Side-chain substitutions in an antibody Fv against a plant all-beta domain

The target was a flowering-plant protein containing an alpha-amylase/branching enzyme C-terminal all-beta domain. Its modelled binding site comprised an N-terminal helix, a set of strands rich in phenylalanine, and the neighbouring loops.

Target sequence: MQQFDQAMQHVEAKYGFMTSEHQYVSRKDEGERVIVFERGNLVFVFNFHWHESYCGYRVGCSKPGKYKIVLDSDDLLFGGFNRLNHDVEFFSAEGWYDNRPRSLLVYAPNRTAVVYALVEDEPKATGNLQLTENVKNC

Starting Fv sequence: VH: QVQLVQSGAEVKKPGASVKVSCKASGYTSFLSAINWMRQAPGQGLEWMGWIFEFIAKPTYADKFQGRVTFTLDTSISTAYMELSRLRSDDTAVYYCARSIFLLLVFDYWGQGTLVTVSS VL: DVVMTQSPLSLPVTLGQPASISCRSSQSLLFSNGIYLLHWYLQKPGQSPQLLIYLASKRFSGVPDRFSGSGSGTDFTLKISRVEAEDVGVYYCMQAYTIPTTFGQGTKLEIK

Antibody residues are labelled VH or VL and numbered sequentially along each chain, rather than by an antibody numbering scheme. All structures and outcomes here came from computation, with no affinity measured. Each mutant was made from and compared with the baseline, the best design up to that point.

1. VH Ile100Leu, in CDR-H3, was predicted to impair binding. Isoleucine lay against target Met1 and Phe4 at the start of the helix, and leucine reached the same residues, so the contacts did not explain the difference. The two side chains have equal size but different branching, and the beta-branched one may have fitted better. The starting design remained the baseline.

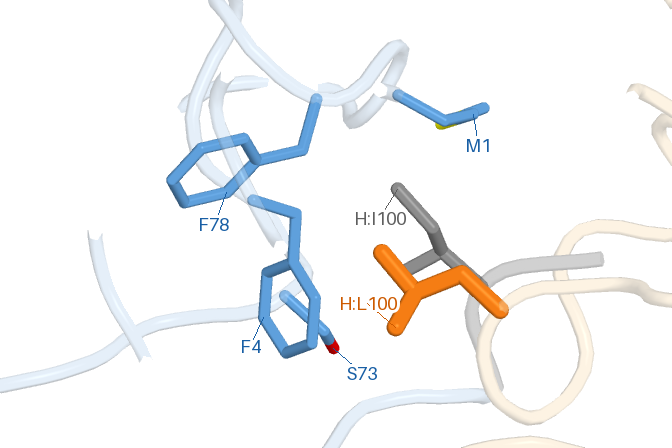
VH Ile100Leu, with the old side chain in gray, the new one in orange, and target Met1, Phe4, Ser73 and Phe78 in blue. Each close-up shows one of several predicted models, with close polar atoms joined by dashes; the text follows the consensus of the predictions, so the two can differ.

2. VH Ile100Met also impaired predicted binding and was set aside. The mutant could not be placed reliably on the target, leaving the fate of the contacts with target Met1 and Phe4 unknown. Together with the leucine result, this suggested that the position needed the shape of isoleucine as well as its hydrophobicity.

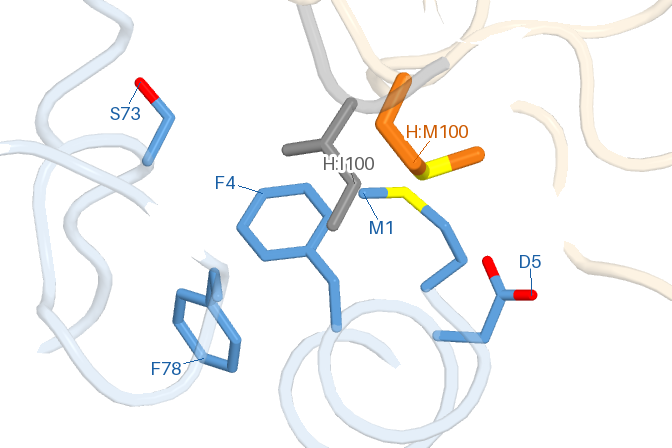
VH Ile100Met beside target Met1, Phe4, Asp5, Ser73 and Phe78.

3. With VH Arg98Lys, at the base of CDR-H3, the prediction was for impaired binding. Arginine had formed a salt bridge with Asp5 on the target helix, whereas the lysine mutant gave no dependable model of the complex. Lysine retains the positive charge, so the reach or hydrogen-bonding geometry of the guanidinium group probably mattered. Arginine was kept.

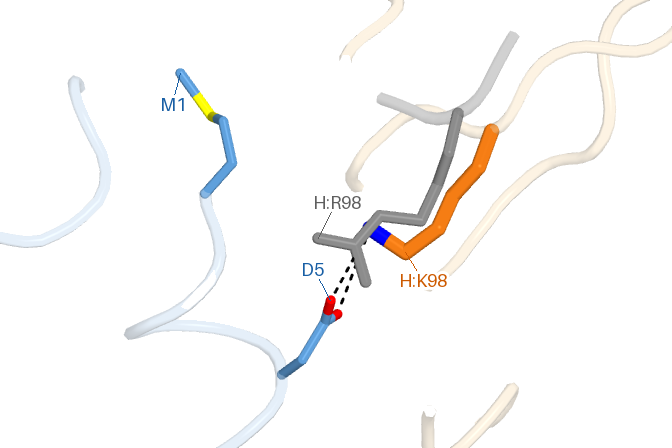
VH Arg98Lys with target Met1 and Asp5.

4. VH Leu103His, in CDR-H3, was predicted to improve binding. Leucine had only grazed target Ser73, Phe78, Gly79, Gly80 and Arg111. Histidine formed hydrogen bonds to the backbone of target Ser73 and Phe78 and rested against Gly79, while VH Phe54 gained a contact with target Arg39. Glycine-rich loops often leave backbone polar groups accessible, and the likely advantage of the imidazole ring was that it could pair with them, as a hydrocarbon cannot. This mutant became the baseline.

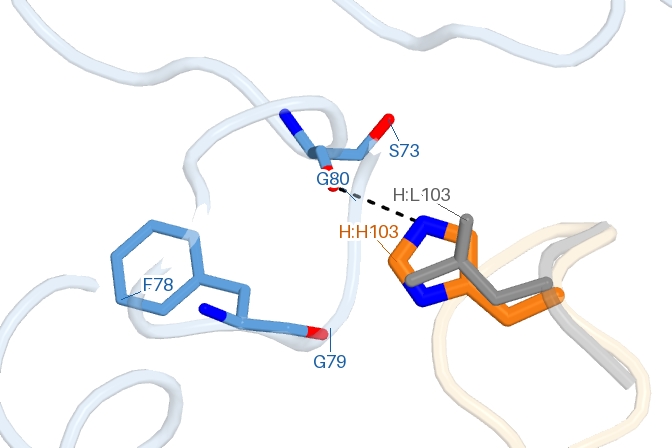
VH Leu103His next to target Ser73, Phe78, Gly79 and Gly80.

5. VH Leu31Met, in CDR-H1, left predicted binding essentially unchanged. Both side chains sat among target Phe4, Phe46, Leu71 and Ala113, with methionine exchanging a contact to Met8 for one to Val115. Elsewhere, VH His103 settled against target Ser73, and VH Phe54 lost target Arg39. The hydrophobic patch between helix and strands apparently accepted either residue, and leucine was retained.

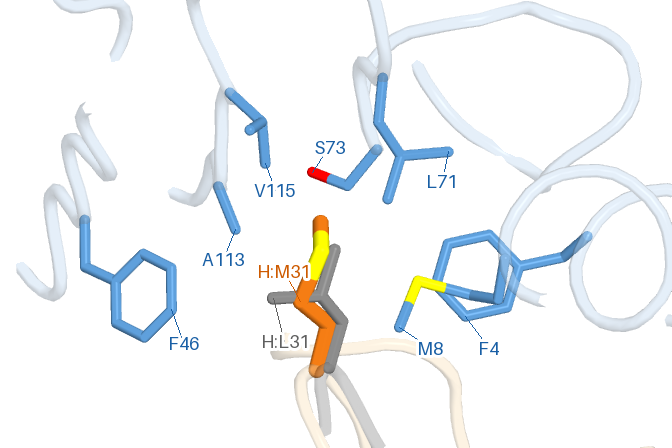
VH Leu31Met among target Phe4, Met8, Phe46, Leu71, Ala113 and Val115.

6. VH Phe52Met and VH Asp107Met together were predicted to impair binding severely. In the baseline, the CDR-H2 phenylalanine met the rings of target Phe46 and Phe48, and the CDR-H3 aspartate hydrogen-bonded to the backbone of target Met1. The mutant's placement was uncertain. Methionine offers neither an aromatic face nor a carboxylate, so either loss could have contributed, and neither substitution was kept.

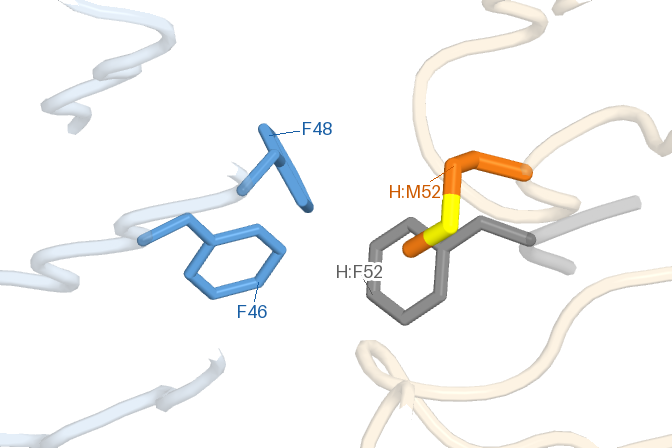
VH Phe52Met with target Phe46 and Phe48.

7. VH Asp107Tyr was predicted to impair binding. Tyrosine lay against target Met1 but gave up the hydrogen bond to its backbone. VH Arg98 and VH Tyr108 also gained contact with that methionine, and VL Tyr97 with target His51, while VL Phe60 lost target Met1 and VH Thr28 lost target Met8. The added packing seemed a poor exchange for a polar interaction at the target's N-terminus, and aspartate stayed.

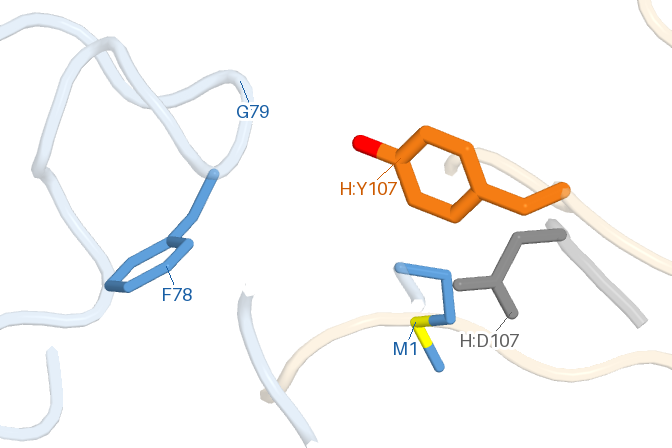
VH Asp107Tyr near target Met1, Phe78 and Gly79.

8. Combining VH His103Pro with VL Ile99Leu impaired predicted binding. Proline merely brushed target Phe78 and Gly79 and made none of the histidine's hydrogen bonds. In CDR-L3, leucine preserved the isoleucine's contact with target Trp50, and VL Tyr97 gained a backbone hydrogen bond to the same residue. The contacts pointed to proline as the likelier cause, although the substitutions were not tested separately. Both were dropped.

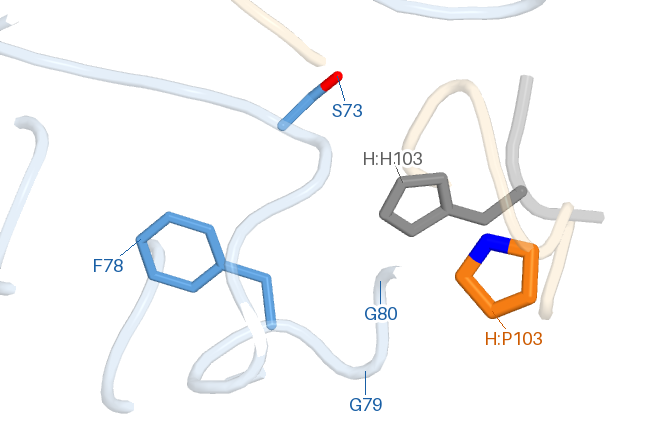
VH His103Pro beside target Ser73, Phe78, Gly79 and Gly80.

9. For VH Phe30Tyr with VH Val105Ile, the prediction was improved binding. In CDR-H1, tyrosine kept the contacts with target Met8, Phe17 and Met18 but lost those with Phe37 and Phe44, and VH Phe54 lost target Arg39. In CDR-H3, isoleucine packed against target Met1, which valine had scarcely reached. Its extra carbon may have filled a gap, but the gain could be assigned only to the pair. Both substitutions entered the baseline.

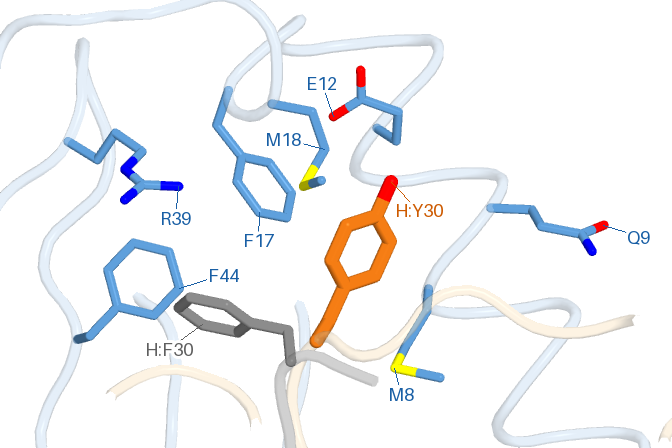
VH Phe30Tyr with target Met8, Gln9, Glu12, Phe17, Met18, Arg39 and Phe44.

10. VH Phe101Leu with VL Phe31Gln was predicted to impair binding greatly. The CDR-H3 phenylalanine had spanned target Phe46, Asn47, Phe48, Arg111, Thr112 and Ala113, of which leucine reached only Ala113. In CDR-L1, glutamine kept target Phe81 but lost Arg83 and Arg111. A new hydrogen bond from VL Asn33 to the backbone of target Phe81 did not compensate. The loss of broad aromatic surfaces was the probable cause, though each ring's share was unknown, and the baseline stood.

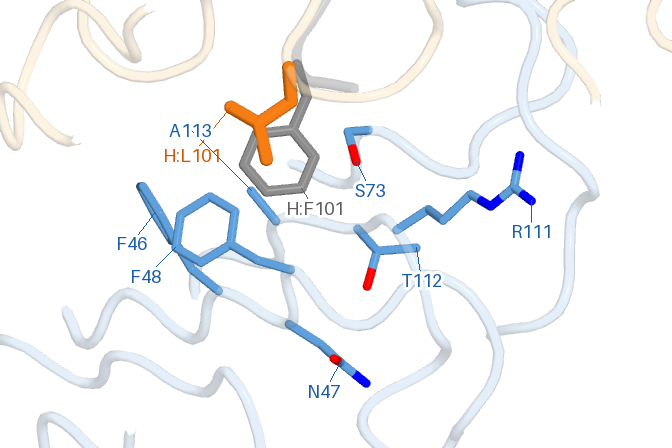
VH Phe101Leu among target Phe46, Asn47, Phe48, Arg111, Thr112 and Ala113.

11. Pairing VH Arg98His with VH His103Phe sharply impaired predicted binding, and no trustworthy arrangement of the complex emerged. Histidine is shorter than arginine and mostly neutral, making it an unlikely salt-bridge partner for target Asp5. Phenylalanine lacks the ring nitrogens needed to bond to the backbone of target Ser73 and Phe78. Both polar anchors may therefore have been lost, and the mutant was discarded.

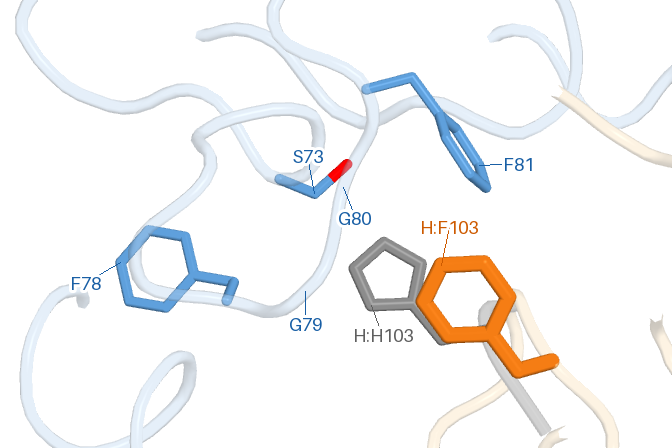
VH His103Phe with target Ser73, Phe78, Gly79, Gly80 and Phe81.

12. VH Lys57Glu with VH His103Leu was likewise predicted to impair binding severely. The CDR-H2 lysine had leaned on target Phe48 and the histidine had bonded to the target loop, but the mutant's contacts could not be modelled with confidence. Leucine had already fared worse than histidine at VH position 103, so its return probably explained part of the decline. The effect of the charge reversal remained unresolved, and neither substitution was carried forward.

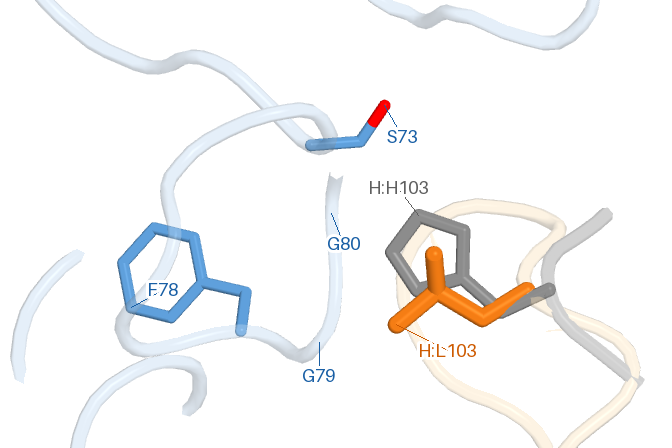
VH His103Leu, with the mutant superimposed on the baseline pose, beside target Ser73, Phe78, Gly79 and Gly80.

13. VH Thr28Ile, in CDR-H1, improved predicted binding. Neither side chain made much contact: threonine skimmed target Met8 and Met18, and isoleucine skimmed Asp5. Among its neighbours, however, VH Tyr27 gained target Gln9, and VH Ser29 gained a contact with target Phe4 and a backbone hydrogen bond to Asp5. Meanwhile, VH Leu31 lost target Leu71 and Ala113, and VH Trp50 lost target Trp50. The benefit therefore appeared indirect, perhaps arising from a shift of CDR-H1 against the helix. This mutant became the baseline.

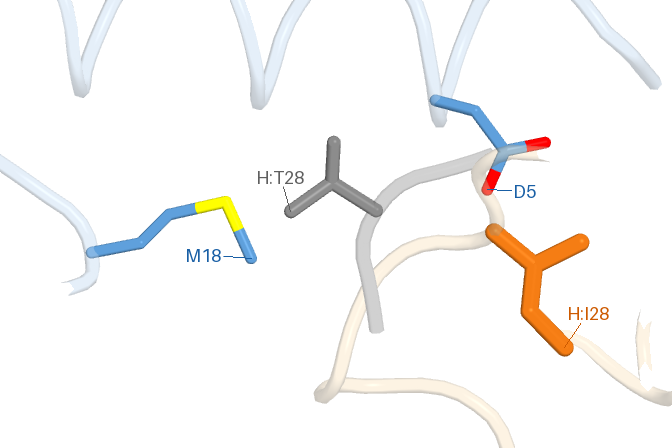
VH Thr28Ile with target Asp5 and Met18.

14. VH Arg98Tyr was predicted to impair binding by a wide margin. The salt bridge with target Asp5 gave way to a hydrogen bond, and VH Ser29 lost its backbone hydrogen bond to that residue along with its contacts to target Phe4 and Met8. There were gains too: VH Ser32 hydrogen-bonded to target Asp5, VH Gln1 met target Gln2, and VH Leu31 regained target Ala113. Arginine was retained, and this result, read with the lysine mutant, suggested that both its charge and its shape counted.

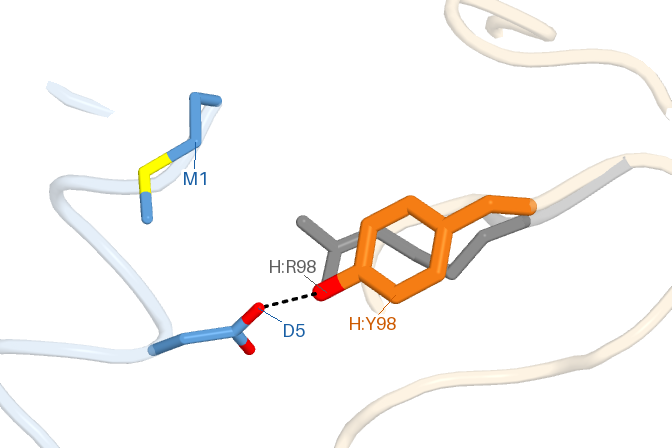
VH Arg98Tyr beside target Met1 and Asp5.

15. VH Tyr30Trp made no appreciable difference to predicted binding. Tyrosine in this baseline touched target Met8 and Phe44. Tryptophan kept both, added target Phe17 and Phe37, and hydrogen-bonded to Glu12. The contacts did not explain why these additions brought no benefit, although the cost of removing water from the glutamate might have offset them. Tyrosine stayed.

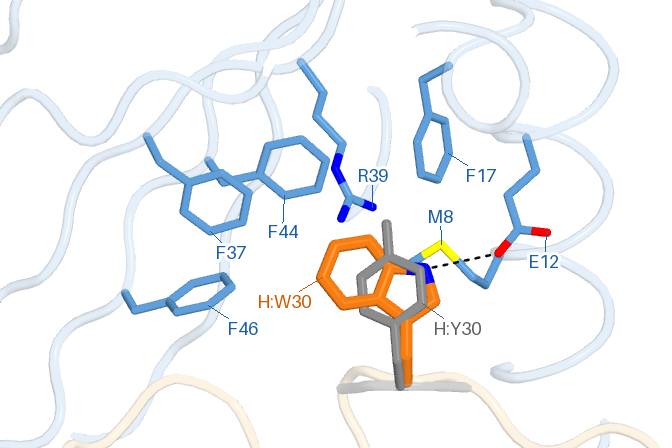
VH Tyr30Trp among target Met8, Glu12, Phe17, Phe37 and Phe44.

The best design of the series was mutant 13, which carried VH Thr28Ile, Phe30Tyr, Leu103His and Val105Ile. It was predicted to bind far better than the starting Fv, and its interface was modelled with confidence.

Final Fv sequence: VH: QVQLVQSGAEVKKPGASVKVSCKASGYISYLSAINWMRQAPGQGLEWMGWIFEFIAKPTYADKFQGRVTFTLDTSISTAYMELSRLRSDDTAVYYCARSIFLHLIFDYWGQGTLVTVSS VL: DVVMTQSPLSLPVTLGQPASISCRSSQSLLFSNGIYLLHWYLQKPGQSPQLLIYLASKRFSGVPDRFSGSGSGTDFTLKISRVEAEDVGVYYCMQAYTIPTTFGQGTKLEIK

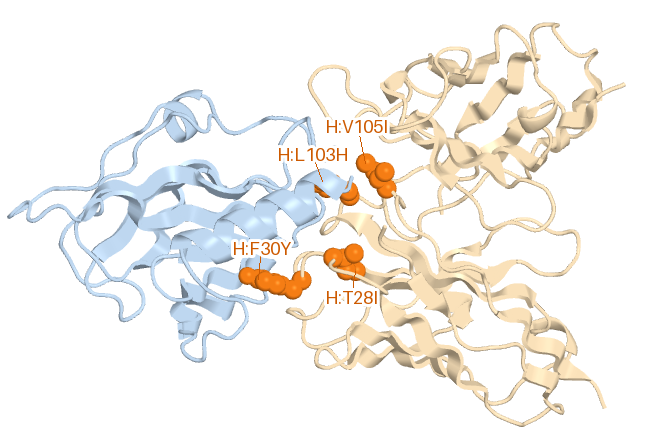
The final complex, with the target in pale blue, the Fv in pale orange, and side chains that differ from the start as orange spheres.

Against this target, the predictions favored a broad hydrophobic surface with a few precisely placed polar groups. VH Phe52, Phe54 and Phe101 covered the region around target Phe46, and VL Phe31, Ile35 and Leu37 gathered around target Phe81. The preferred polar residues were arginine at VH 98 for target Asp5, histidine at VH 103 for the backbone of target Ser73 and Phe78, and aspartate at VH 107 for the backbone of target Met1.

Around the target's N-terminal helix, the predictions favored isoleucine at VH 100 and VH 28, and tyrosine at VH 30 jointly with isoleucine at VH 105. They tolerated tryptophan at VH 30 and either leucine or methionine at VH 31. They argued against replacing the polar anchors, even with a residue of like charge in the case of arginine, and, on the evidence of double mutants only, against removing the aromatic rings at VH 52, VH 101 and VL 31.